Target, a YhcG N-terminal domain-containing protein from a Candidatus Woesearchaeota archaeon: MKLIKLHKKTDKRNYQHLILKIGRILELGRTKAIYAVNTILVNTYWEIGKQIVEYEQRVGENVGYGSKLFERIAFDLKNRYGKGFSRSNVIYMRIFYLKYQKSQTLSDQLTWSHYVELLEIDEDLERNFYEKECISEKWSKGIS

Starting binder, an 82-residue minibinder: NEEDEEELEEDLKFNDKWEEMAKIISEALKSGNDDVEEILERLREKGINVSEEDLKELISLIKSGDPSWEEKMIRLVARQVQ

The binder engages the target mainly through helix 1. Its early turns meet target residues K83 to Y92, its middle lies near target L41, Y45 and T111 to V116, and its far end reaches target I34 to V37. Structures and binding outcomes alike are computational predictions, with no measurements behind them. Each round edits the working design, the best so far, and is compared with it. Residues belong to the binder unless assigned to the target.

Round 1 makes D11Q and L29R. D11 hydrogen-bonds to the target's G84–S86 backbone and to S86 itself, while L29 has no regular partner. Predicted binding is weaker, and the pose is uncertain. A neutral amide probably suits the loop's backbone NH groups less well than a carboxylate.

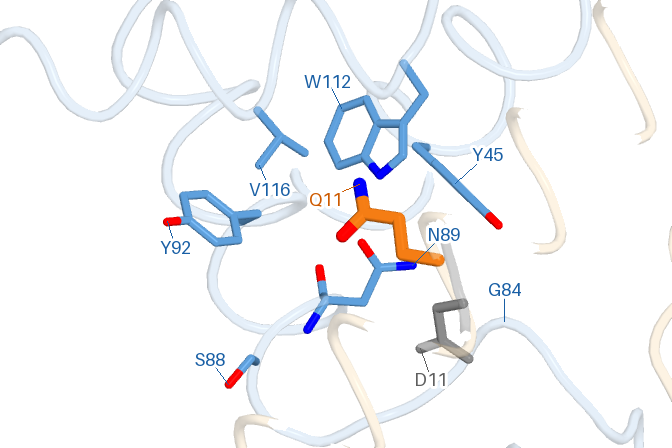
D11Q overlaid on the earlier pose near target G84, S88 and N89, with the old side chain gray, the new one orange and target residues blue. Only one of the repeated predictions is pictured each time, with dashes for its possible hydrogen bonds; the text goes by what most predictions agree on, which may be fewer bonds.

Round 2 makes L8F and E70F. L8 rests against target S88, N89 and Y92, and E70, in helix 4, makes no consistent contact. The variant is superior by the score and becomes the working design. F8 additionally reaches target V116, and F70 lies against target R30. Either ring may help by burying more surface.

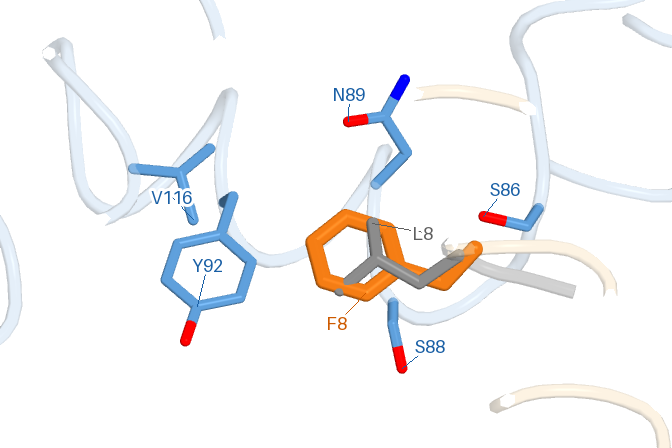
L8F with target S88, N89, Y92 and V116.

Round 3 tries F8V and D11G, changing the ring beside target Y92 and the aspartate at the G84–S86 loop. Predicted binding is much weaker, with no reliable pose. Shrinking both side chains probably removes packing and hydrogen bonds together.

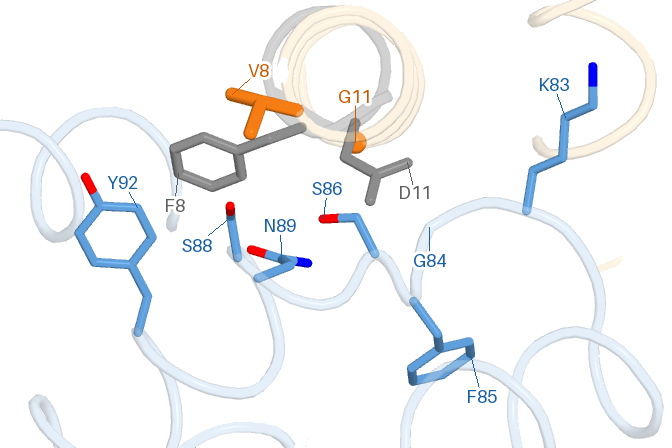
F8V and D11G with target G84 to S86 and Y92.

Round 4 pairs D11Y, at the same loop, with W18R, where the tryptophan covers target I40 and L41. The variant is far inferior by the score and cannot be placed with confidence. Tyrosine may crowd the loop, and arginine would bring charge to a hydrophobic patch.

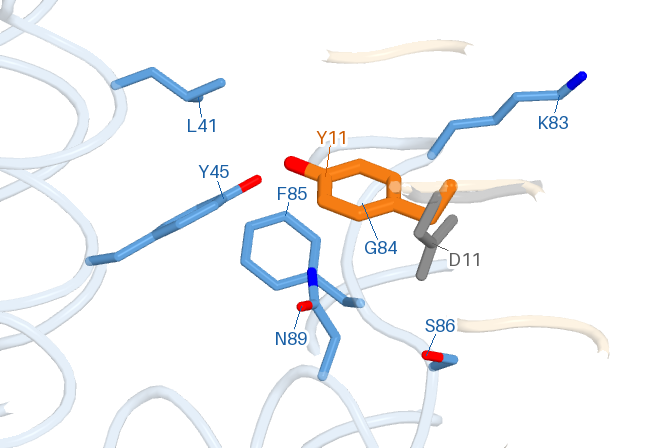
D11Y overlaid on the earlier pose near target K83 to S86.

Round 5 makes F8L and S26E. F8 spans target S88, N89, Y92 and V116, while S26 only grazes target I34, V37 and N38. Predicted binding is essentially unchanged, and neither edit is kept. L8 gives up target V116, but E26 lies along target Y35 to V37 and hydrogen-bonds to the V37 backbone, so the effects may cancel.

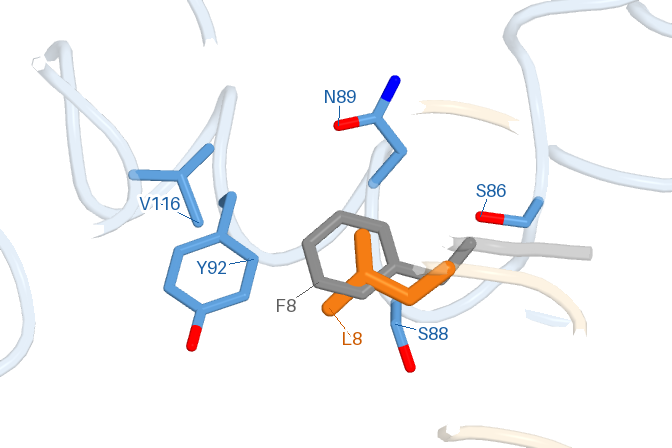
F8L with target S88, N89, Y92 and V116.

Round 6 combines D11L, N15F, D16N and K63L. D11 holds the target loop, N15 hydrogen-bonds to target Y45, D16 does so to target T111 and S113, and K63 has no steady partner. Predicted binding is much weaker, and no dependable pose emerges. Leucine cannot supply the aspartate's hydrogen bonds, though the other edits may share the cost.

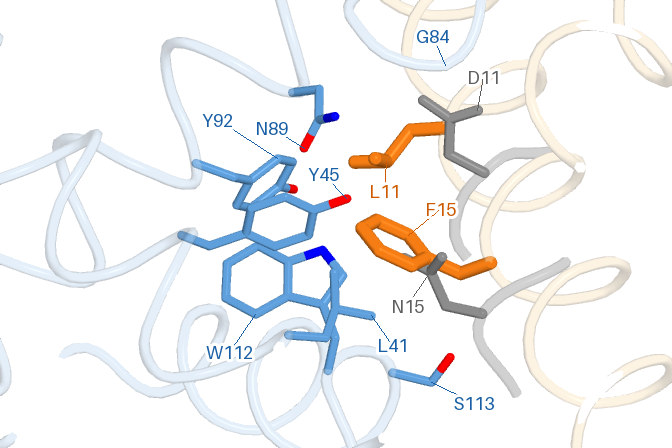
D11L and N15F with target Y45, G84, N89 and W112.

Round 7 makes D4W and D16G. D4 hydrogen-bonds at target R87 and S88, and D16 at target T111 and S113. The result is inferior by the score, with an unresolved pose. Both acids probably serve as polar anchors, and glycine may also loosen the helix.

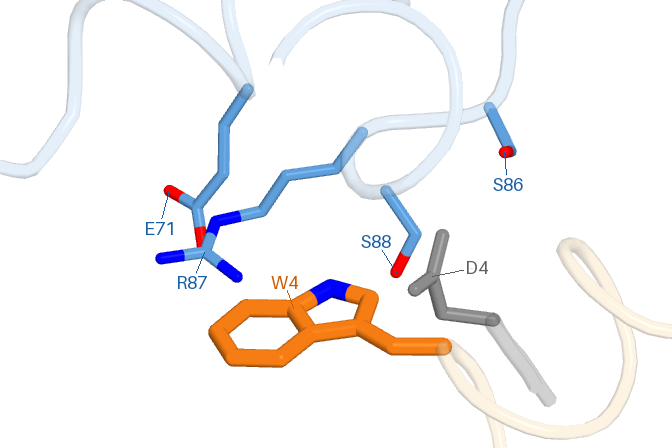
D4W with target S86, R87 and S88.

Round 8 introduces D4E, W18F, I59L and E71L. D4 bonds to target R87 and S88, W18 covers target I40 and L41, and I59 and E71 lack consistent contacts. Predicted binding is much stronger, and all four edits are carried forward. E4 forms a salt bridge with target R87, F18 keeps the tryptophan's partners, and L59 stays off the interface. L71 now meets target L26, E27 and Y81. The longer acid and the new hydrophobic contact are both plausible causes.

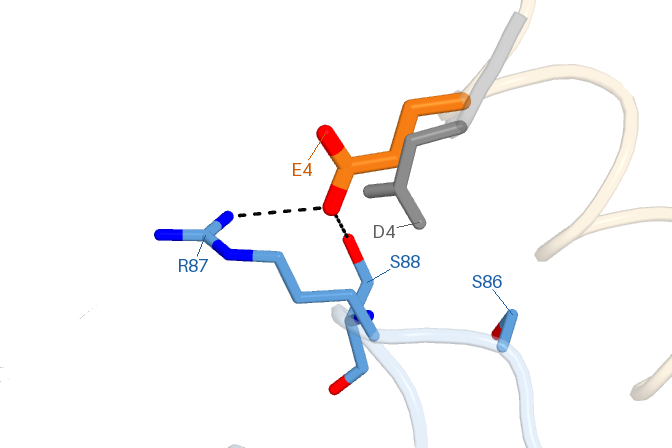
D4E with target S86, R87 and S88.

Round 9 tests A22G and I74M. A22 lightly touches target I34 and I40, and I74 brushes target Y81. The score holds about level, so the working design stays. M74 reaches target F85, while G22 only skims target V37. Glycine's poor helix propensity may offset the added packing.

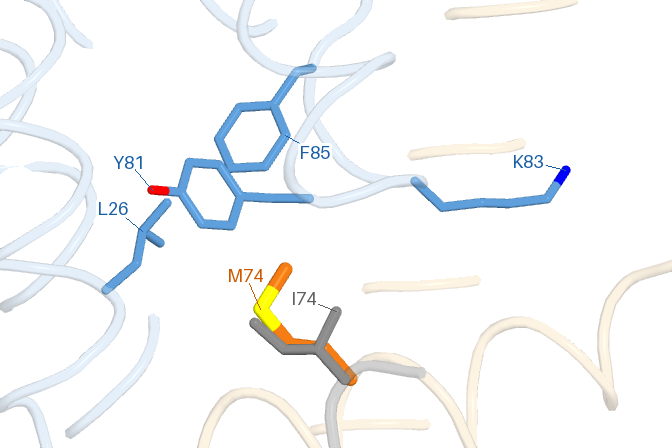
I74M with target L26, Y81, K83 and F85.

Round 10 pairs M73F with I74M, at helix 4 positions that only brush target I34 and Y81, respectively. This variant is superior by the score and is adopted. M74 again meets target F85, F73 grazes target V37, and A22 settles against V37. Closer hydrophobic packing may explain the gain, but neither edit is tested alone.

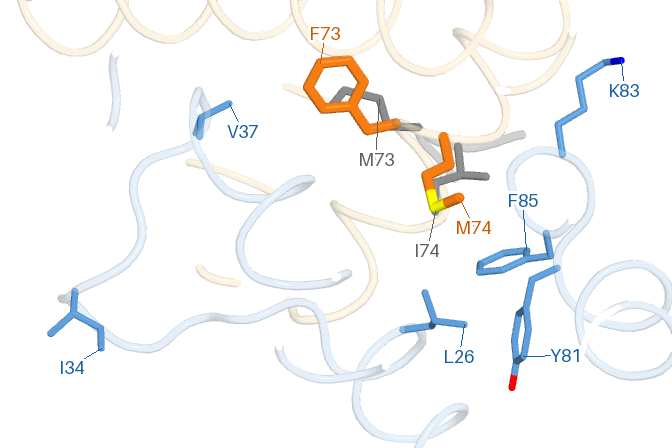
I74M and M73F with target I34, V37, Y81 and F85.

Round 11 makes E4S and D11E. E4 now only skims target R87, while D11 retains its bonds to the target's G84–S86 backbone. Predicted binding is much weaker, and the pose shifts. S4 has no regular contact, and E11 bonds to target S86 but loses the backbone hydrogen bonds. F8 also leaves target S88 and N89. The loop appears to need aspartate's length as well as its charge.

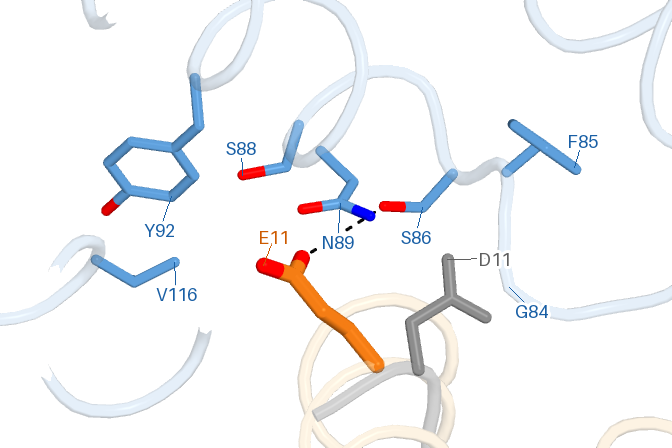
D11E with target G84, F85, S86 and N89.

Round 12 makes E19A and I62M. E19 lies against target L41 and T111 and hydrogen-bonds to the target's W112 backbone, while I62, in helix 3, contacts target V37. The variant is inferior by the score. A19 retains only target T111, and M62 scarcely reaches V37. The lost hydrogen bond is a likely contributor.

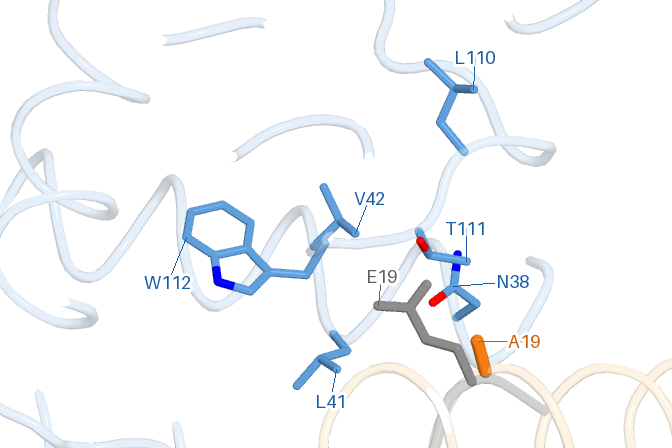
E19A with target L41, T111 and W112.

Round 13 repeats E19A and I62M and adds S68A and A78T. S68 grazes target E27, and A78 sits against target K83. Predicted binding is much weaker than for the working design. Positions 19 and 62 behave as before, A68 loses its light contact, and T78 still meets K83. The contacts do not clearly explain the larger drop, although β-branched threonine may fit helix 4 poorly.

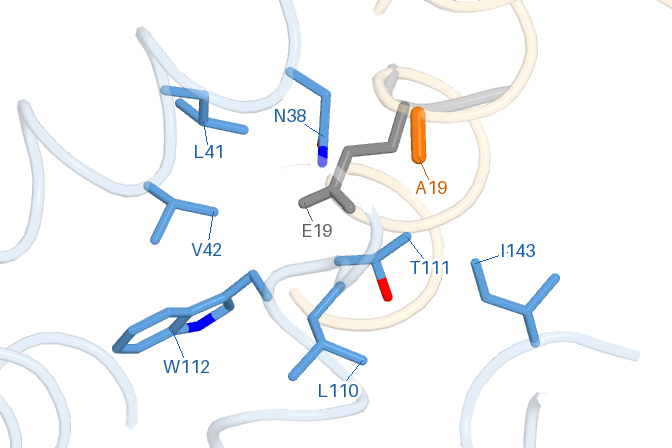
E19A with target N38, L41, T111 and W112.

Round 14 combines D11H, L12Y, F14P and V81Y. D11 binds the target loop, and L12 lies loosely near target W112 and V116. F14 contacts target K83 and G84, and V81 also touches K83. The variant is far inferior by the score, and its pose is unreliable. Besides the loss of the aspartate, proline probably disrupts helix 1.

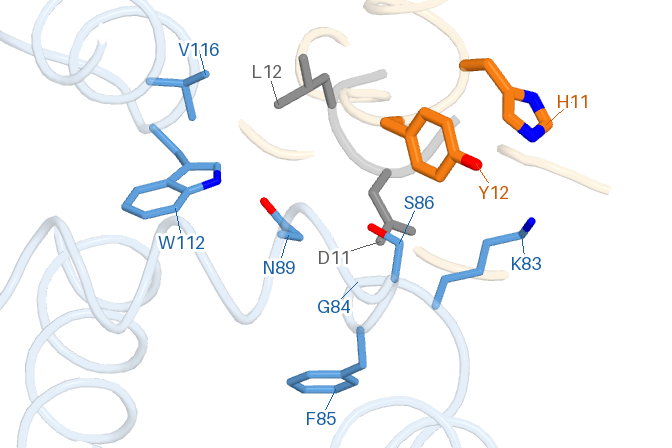
D11H and L12Y overlaid on the earlier pose near target G84 to S86, W112 and V116.

Round 15 makes E7M, E19R, K23R and W69F. E7 forms a salt bridge with target K78, and E19 bonds to the target's W112 backbone. K23 has no regular partner, and W69 covers target V37 and I40. Predicted binding is much weaker. M7 loses the salt bridge, R19 keeps only target T111, R23 brushes target N38, and F69 keeps only target I40. Removing the two acids is a plausible cause.

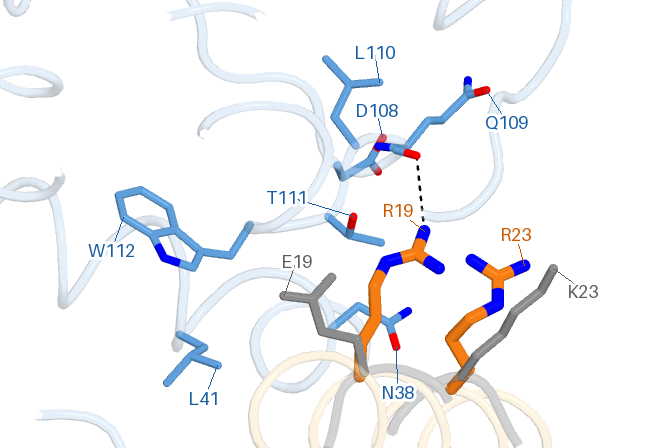
E19R and K23R with target N38, L41, T111 and W112.

Round 16 makes I62M and A78S, at residues that contact target V37 and K83, respectively. The result is inferior by the score. M62 touches target A33 as well as V37, while S78 largely withdraws from K83. Alanine may suit this helical position better, though I62M has also accompanied every loss in which position 78 changed.

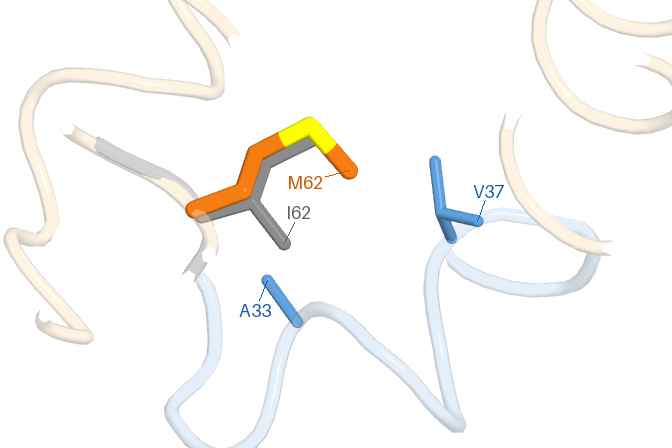
I62M with target A33 and V37.

Round 17 makes N15A and I25L. N15 sits among target L41, Y45 and W112 and hydrogen-bonds to Y45, while I25 contacts target V37. Predicted binding is stronger, and both edits are kept. A15 touches only target W112, and L25 grazes target I34. Elsewhere, E10 regains a salt bridge with target K83, and E19 moves from the target's W112 backbone to that of I40 to V42. A small, helix-favoring alanine may let helix 1 seat better despite the lost hydrogen bond.

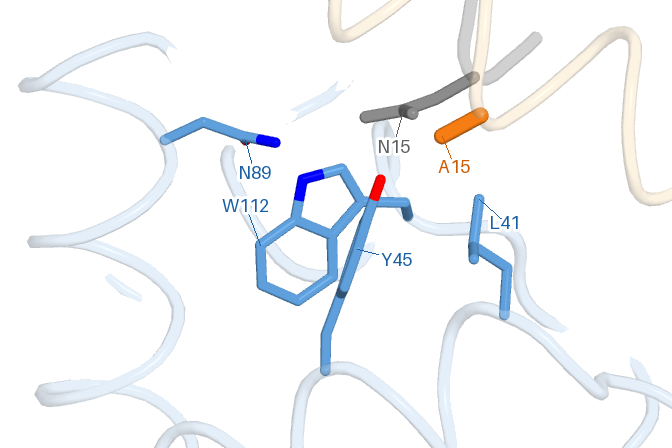
N15A with target L41, Y45, N89 and W112.

The round 17 variant is the best overall, with a confidently modelled interface and much stronger predicted binding than the start. It carries D4E, L8F, N15A, W18F, I25L, I59L, E70F, E71L, M73F and I74M.

Final binder: NEEEEEEFEEDLKFADKFEEMAKILSEALKSGNDDVEEILERLREKGINVSEEDLKELLSLIKSGDPSWFLKFMRLVARQVQ

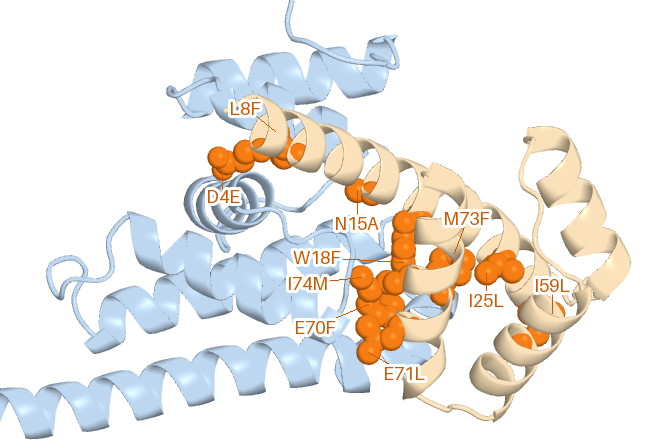
The final complex, with the target pale blue, the binder pale orange and side chains that differ from the start as orange spheres.

The predictions favor a helix 1 that offers acids to the target's backbone and basic residues. The clearest preference is aspartate at 11, against the target's G84–S86 loop: every variant replacing it fares worse, although each carries other edits. Glutamates at 4, 7 and 10 pair with target R87, K78 and K83, while D16 and E19 hydrogen-bond at target T111 and S113 and the I40–V42 backbone.

Around these anchors, the predictions favor phenylalanine or leucine at 8 near target Y92, phenylalanines at 14 and 18 beside target L41, and small alanines at 15 and 78. Hydrophobic W69, F70 and L71 extend the interface across target L26 to I34 and Y81. They disfavor variants that remove the acids, put arginine at 18 or 19, swap I62 for methionine, or place proline within helix 1.